The target was a phosphoesterase from Actinomycetota, possibly a single domain of a larger protein. Its site combined a strand available for backbone pairing with neighboring strands, loops and helix ends, where acidic and nonpolar side chains lay close together.

Target sequence: MTRVAVIADTHLPRGSRRLTDECLQLLRAADLILHAGDISTVAVLEELRALGPPVEAVWGNADEPALRELLPKECVVEVEQARIAMVHIPGPRLGREGRLAARFRECSAVVYGHTHMPQAERVGGVWVLNPGSPTERRRATARSLLLLDVAGKKIAPRLVTLT

Starting nanobody (VHH): QLQLQESGPGLVKPSETLSLTCTVSGGSISSGNYILSWIRQPPGKGLEWIGHIYSNLSTNYNPSLKNRVTISVDTSKNQFSLKLSSVTAADTAVYYCARFETGEIPTFSRGQGTLVTVSS

Folding the sequences together gives this model.
């Protein structure tokens, strides 16, 4: 069983945002870290990679230009027999989950960001996932991340709210 | 799909060096750009990253393990290894090797793990 930690919309280093010790502990305890965009600098990406686990990321609309040169707009990562897609901007709100699931129908999950709203919904055999943001709440009830337990092709997502 | 298998002694005495080898099968260890990692899970605890080595041979080690860790690669044997010196009972854990390949489809693979007990 492989543990994948999933974050998005960290928007560092701007403002008073910080990754809490709780969040950092969960990231360090993962096999793999996925970041679904809006990081938002190369220095922050390197700080995440310094935690130990490999980091795979896509760029988002608030990322600095250097990150767009280093990162893809979307990607698919293979973990055991599961494929996990990532894209930052999910497209129009109406019918979003169905369109994402259809677009990535060959994957076990698709992770997106942008909205800062956590989501874990299974549609047509595909997990449609948003980790929220671990550094700011905005309109969500809490700051959050996702932990994914991957066993073969199966994914068990768990939303973790941060204090 | 690449498969990873840990091997080495299951019992190590305190103050000695823990030495493990990871053998890669089903493909070449050196295909693509990669990160080769050692991870452990102490009894009743979460995963702890030990260190990794990149395909360019640069290394990063967990600062909490100080200067006790060495990771090396032997591409001709399709293997990589861990040495953890001066072990204590706190180093008792299940040890895993892992490989992350970057490229068109980034791929994470982990071994099944091997228990190493540090005891007199």
């Amino acid at each position: 069983m492989t543990r994948v930690a999933v974050i998005a919309d960290t928007h560092l280093p701007r403002g008073s945002r910080r990754l809490t010790d709780e969040c950092l502990q969960l990231l360090r305890a993962a096999d793999l870290i996925l970041h679904a965009g809006d990081i938002s600098t190369v220095a922050v990406l390197e700080e995440l990679r310094a935690l130990g686990p490999p980091v795979e990321a896509v760029w988002g609309n608030a990322d600095e230009p250097a990150l767009r040169e280093l990162l893809p707009k979307e990607c698919v990562v293979e973990v055991e027999q599961a494929r996990i897609a990532m894209v930052h901007i999910p497209g129009p709100r109406l019918g979003r989950e169905g369109r994402l699931a259809a677009r990535f129908r060959e994957c076990s999950a698709v992770v997106y960001g942008h909205t800062h709203m956590p989501q874990a919904e299974r549609v047509g055999g595909v997990w449609v996932l948003n980790p929220g943001s671990p550094t700011e709440r905005r309109r969500a009830t809490a700051r959050s991340l996702l932990l994914l337990d991957v066993a073969g092709k199966k994914i068990a997502p768990r939303l973790v709210t941060l204090t | 799909q690449l498969q990873l298998q840990e091997s080495g002694p299951g019992l190590v005495k305190p103050s000695e060096t823990l030495s493990l080898t990871c053998t890669v099968s089903g493909g070449s260890i050196s295909s693509g750009n990669y990160i080769l990692s050692w991870i452990r899970q102490p009894p009743g605890k979460g995963l702890e990253w030990i260190g990794h080595i990149y395909s360019n041979l640069s290394t990063n080690y967990n600062p909490s393990l100080k200067n006790r860790v060495t990771i090396s690669v032997d591409t001709s044997k399709n293997q990589f290894s861990l040495k953890l010196s001066s072990v204590t009972a706190a180093d008792t854990a299940v040890y895993y090797c892992a490989r992350f390949e970057t490229g068109e489809i980034p791929t994470f693979s982990r071994g099944q793990g091997t228990l190493v007990t540090v005891s007199s």

All structures and all effects on binding were computed, not measured. Each variant changed the parent, meaning the best nanobody so far. Numbering ran sequentially along each chain, without an antibody scheme.

At the start, CDR3 residues Pro106 and Phe108 formed backbone hydrogen bonds with target Glu78, while binder Phe100 rested against target Leu32, Pro54 and Glu56. Framework Trp49 and CDR2 His52 met target Gly52, and framework Arg110 formed a salt bridge with target Asp31.

## Variant 1

Changing Ile35 to Leu, Phe100 to Ala and Pro106 to Leu was predicted to diminish binding sharply. The complex could not be modelled reliably, leaving the new contacts unknown. Alanine removed the ring covering target Leu32 and Pro54, a plausible cost, but the three effects were inseparable.

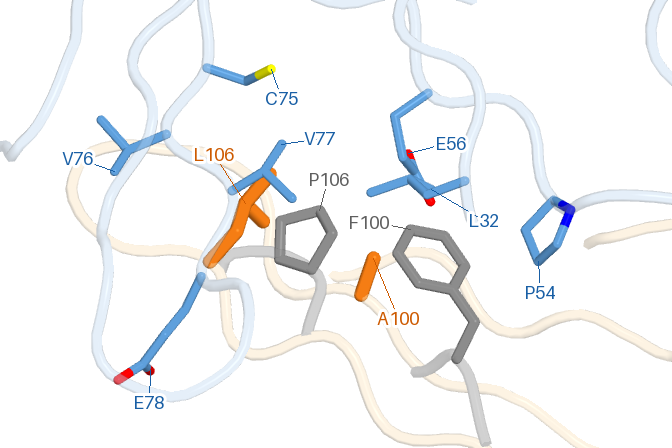
Pro106 to Leu and Phe100 to Ala, with old side chains gray, new ones orange, and target residues including Leu32, Glu56 and Val77 blue. Here and below, any dashes link polar atoms that lie close in one sampled model; some don't hold up in repeat predictions, and the text doesn't count them.

## Variant 2

Pro106 to Gln, alone, was computed to be strongly unfavorable. Proline had sat against target Glu56 and Val77, and no dependable binding arrangement emerged with glutamine. A longer, polar side chain probably fitted poorly where the two backbones approached.

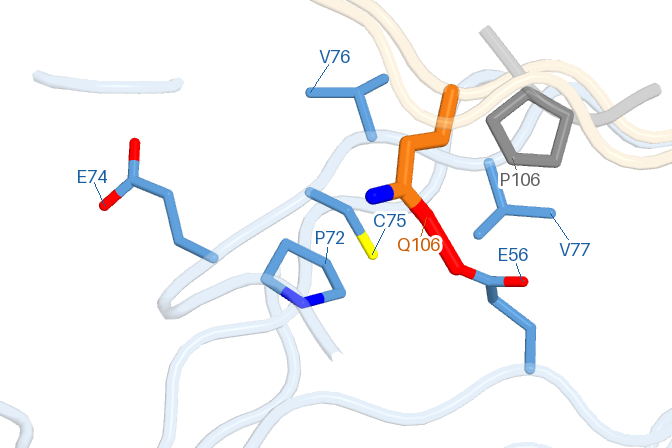
Pro106 to Gln near target Glu56, Val76 and Val77.

## Variant 3

With Phe100 to Ala, Pro106 to Ile and Phe108 to Asn, predicted binding was greatly reduced. The nanobody's placement became uncertain. Losing both CDR3 rings, including the one against target Thr2 and Asp31, may have removed too much contact surface.

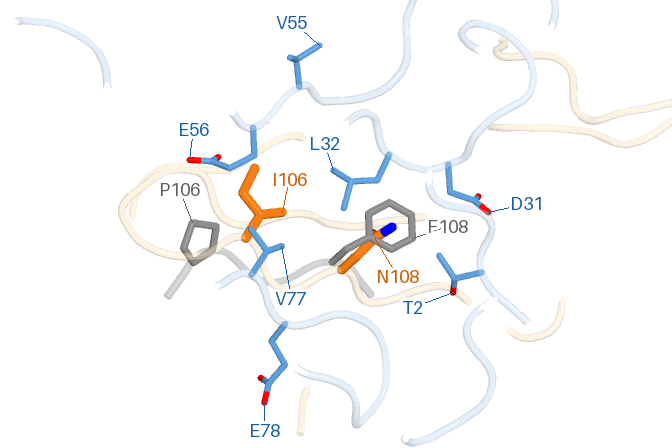
Phe108 to Asn and Pro106 to Ile, overlaid on the parent's pose near target Thr2, Asp31 and Val77.

## Variant 4

His52 to Tyr with Pro106 to Phe was predicted to diminish binding severely. No reliable complex resulted. Tyrosine might have broken histidine's hydrogen bond to the target Gly52 backbone, or phenylalanine might have crowded target Val77.

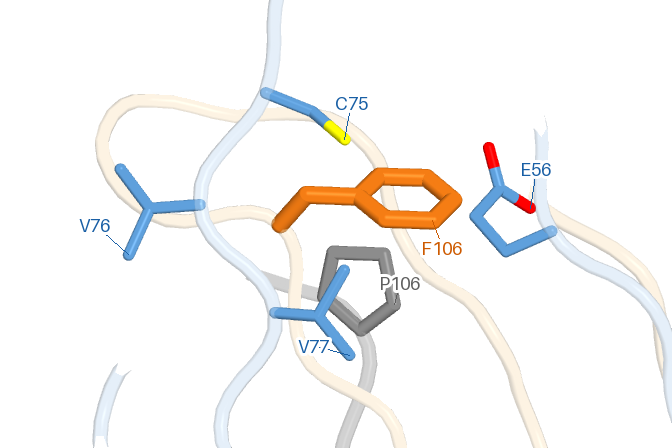
Pro106 to Phe beside target Glu56, Val76 and Val77.

## Variant 5

Phe100 to Leu and Phe108 to Glu were together computed to be highly unfavorable. The model was too uncertain to show new contacts. Leucine kept position 100 nonpolar, whereas glutamate put a negative charge where a ring had met target Asp31, making repulsion a possible cause.

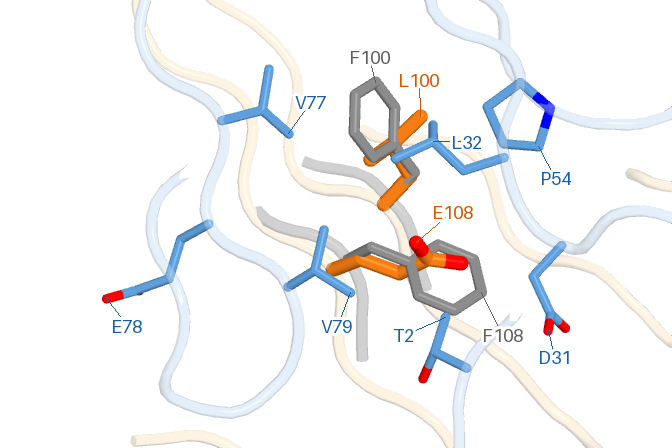
Phe108 to Glu and Phe100 to Leu, superimposed on the parent's pose near target Asp31, Leu32 and Pro54.

## Variant 6

Phe108 to Tyr was predicted to boost binding. Tyrosine preserved the contacts with target Thr2 and Asp31 and the backbone bond to Glu78. It also reached target Pro54 and hydrogen-bonded to Asp31, suggesting that its hydroxyl gave the carboxylate a partner without sacrificing the ring's fit. This variant became the parent.

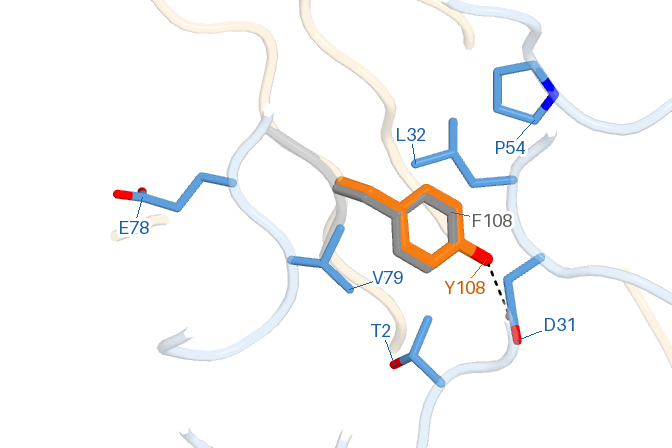
Phe108 to Tyr among target Thr2, Asp31, Pro54 and Glu78.

## Variant 7

After changing His52 to Arg, Pro106 to Val and Tyr108 to His, predicted binding fell steeply. No trustworthy pose was found. The changes put the hydrogen bonds to target Gly52 and Asp31 at risk and introduced a branched side chain near target Glu56, any of which could have mattered.

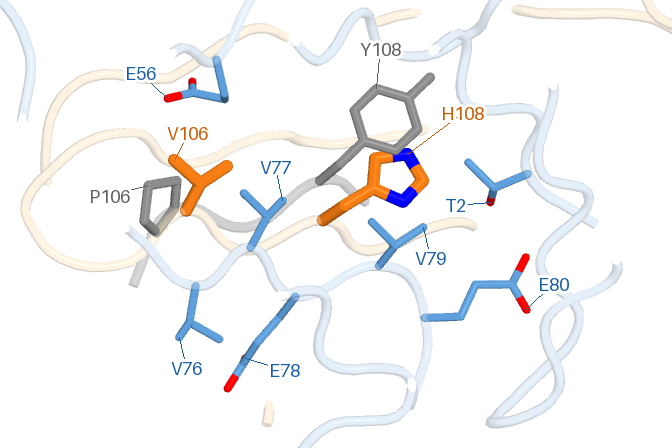
Tyr108 to His and Pro106 to Val near target Thr2, Glu56 and Glu78.

## Variant 8

Ile35 to Val plus Phe100 to Arg was computed to be very unfavorable. Both old side chains, from CDR1 and CDR3 respectively, had touched target Pro54, but their replacements could not be placed reliably. Despite nearby target Glu56, arginine's charge may have been ill suited to this partly nonpolar patch.

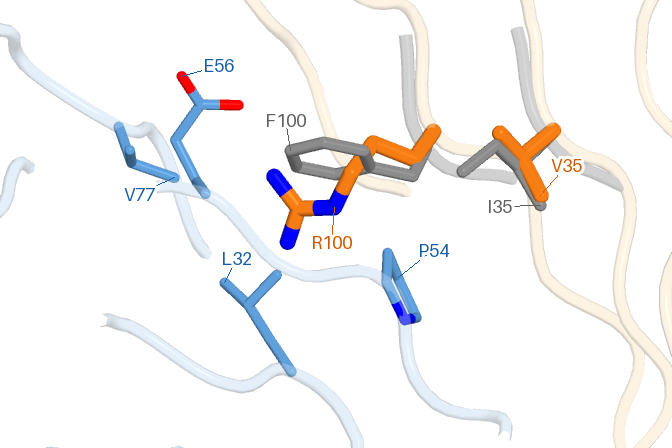
Phe100 to Arg and Ile35 to Val, overlaid on the parent's pose near target Leu32, Pro54 and Glu56.

## Variant 9

Ile35 to Tyr and Ile105 to Met left predicted binding much reduced. In CDR3, methionine settled against target Glu78, which isoleucine had only grazed. However, binder Tyr35 did not maintain the contact with target Pro54, and binder His52 lost its bond to target Gly52. These losses apparently outweighed the gain.

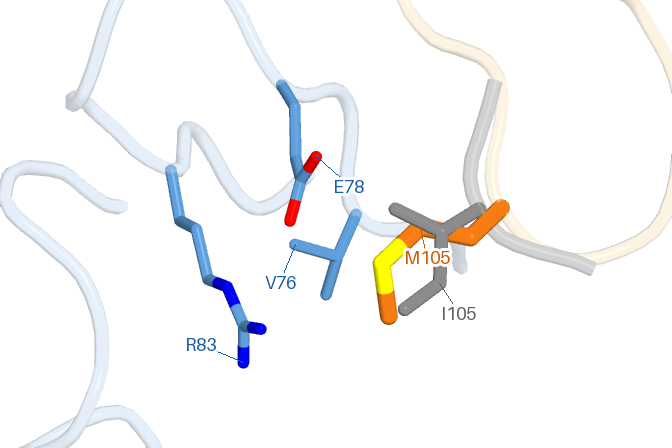
Ile105 to Met beside target Val76, Glu78 and Arg83.

## Variant 10

On its own, Ile105 to Gly was predicted to diminish binding. Isoleucine had brushed target Val76, Glu78 and Arg83, while glycine made no consistent contact. Those light contacts may have been useful, or glycine's flexibility may have loosened CDR3.

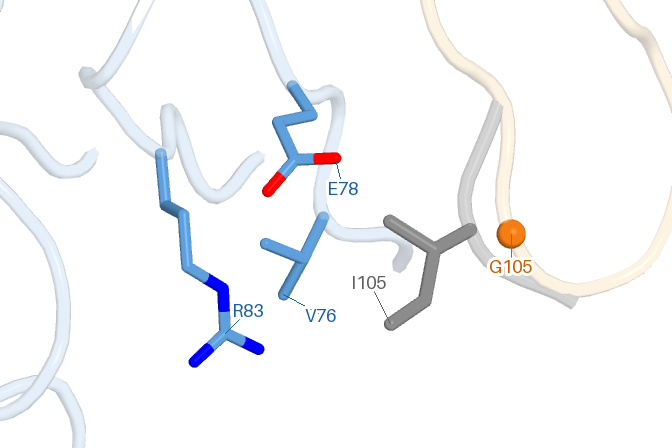
Ile105 to Gly near target Val76, Glu78 and Arg83.

## Variant 11

Tyr108 to Asp greatly reduced predicted binding. The complex no longer had a well-defined arrangement. Aspartate removed both ring and hydroxyl and probably repelled target Asp31, consistent with the earlier variant carrying glutamate here.

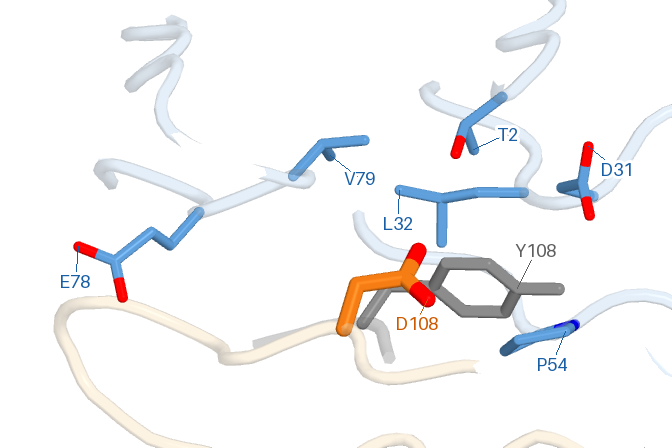
Tyr108 to Asp, superimposed on the parent's pose near target Thr2, Asp31 and Pro54.

## Variant 12

With Thr102 to Gln and Thr107 to Ile, both in CDR3, predicted binding was improved. Position 102 lacked a stable target contact before and after, and position 107 stayed against target Glu78. Framework Leu47 gained a contact with target Ala29. A small shift in seating was possible, but the contacts did not reveal which change helped. Both were carried forward.

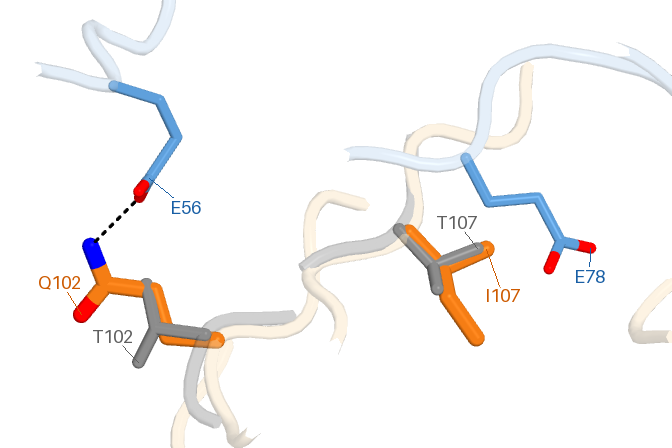
Thr107 to Ile and Thr102 to Gln near target Glu56 and Glu78.

## Variant 13

The CDR3 changes Glu104 to Leu and Ile107 to Leu were computed to be strongly unfavorable. Position 104 still skimmed target Val76, and position 107 still lay against target Glu78. The contacts did not explain the drop.

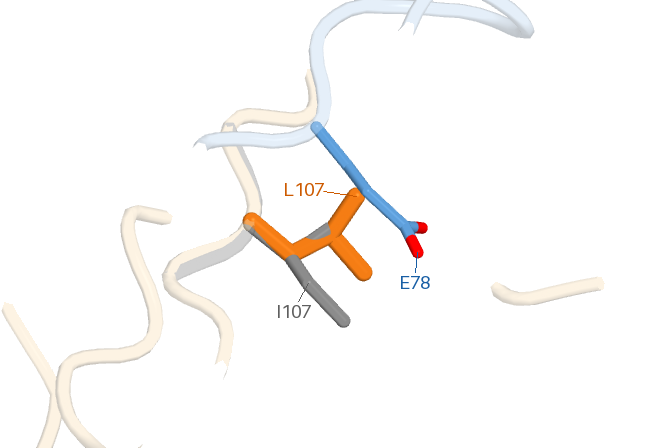
Ile107 to Leu beside target Glu78.

## Variant 14

Combining His52 to Ile, Phe100 to Tyr and Ile107 to Phe was predicted to diminish binding greatly. No dependable pose emerged. Isoleucine's side chain could not replace the hydrogen bond to target Gly52, and the larger CDR3 residues may also have fitted poorly.

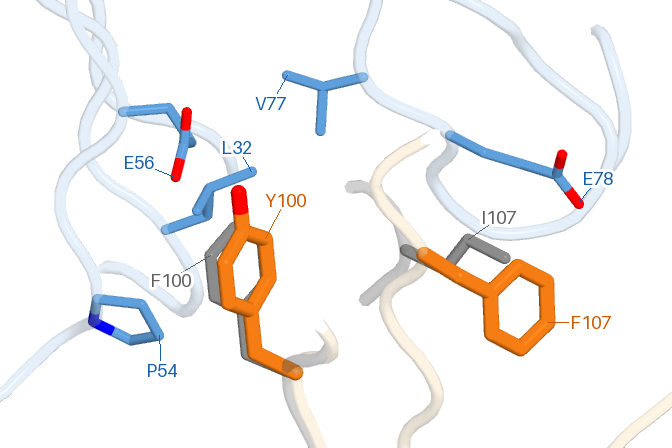
Phe100 to Tyr and Ile107 to Phe, overlaid on the parent's pose near target Leu32, Pro54 and Glu78.

## Variant 15

Tyr54 to Asp, Phe100 to Leu and Pro106 to Ala were together computed to be favorable. Binder position 54, in CDR2, made no lasting target contact with either residue. Binder Leu100 retained the contacts with target Leu32, Pro54 and Glu56, suggesting that glutamate had been the greater problem in variant 5.

Binder Ala106 kept proline's contacts and added a backbone hydrogen bond with target Val76. Unlike proline, alanine has a backbone NH to donate, which plausibly extended the strand pairing without adding bulk. Binder Ile105 also closed in on target Val76, although binder Leu47, Ile107 and Tyr108 lost contact with target Ala29, Glu78 and Pro54, respectively. No change could be credited alone, and all three were kept.

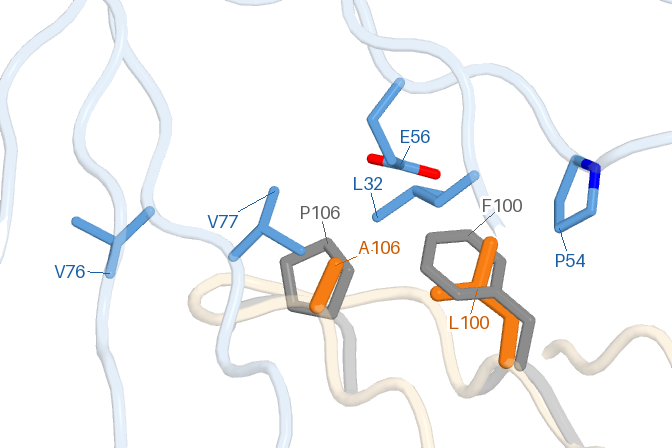
Pro106 to Ala and Phe100 to Leu among target Leu32, Pro54, Glu56, Val76 and Val77.

## Final design and target preferences

Variant 15 was the best overall, with predicted binding greatly improved over the start and a confidently modelled interface. It carried Asp54, Leu100, Gln102, Ala106, Ile107 and Tyr108, and its Gln102 now hydrogen-bonded to target Glu56.

Final sequence: QLQLQESGPGLVKPSETLSLTCTVSGGSISSGNYILSWIRQPPGKGLEWIGHIDSNLSTNYNPSLKNRVTISVDTSKNQFSLKLSSVTAADTAVYYCARLEQGEIAIYSRGQGTLVTVSS

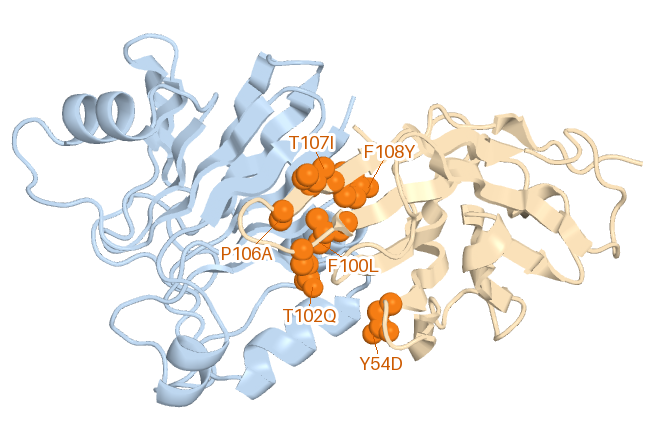
The final complex, with the target pale blue, the binder pale orange and side chains differing from the start as orange spheres.

The predictions favored a CDR3 whose backbone paired with target Val76 and Glu78 through binder positions 106 and 108. Position 106 suited a small residue, with alanine in the best design. Position 108 suited tyrosine, which offered both a ring and a hydrogen bond to target Asp31. A sizeable nonpolar residue at binder position 100, leucine or phenylalanine, covered target Leu32 and Pro54. Around these, the best design retained His52 bonded to the target Gly52 backbone and Arg110 paired with target Asp31, though neither was tested alone.

The predictions argued against an acid at binder position 108, glycine at 105 and anything larger than proline at 106. Replacing binder Ile35 or His52, or placing alanine, arginine or tyrosine at 100, also fared poorly, but that evidence, like most at 106, came from combined changes.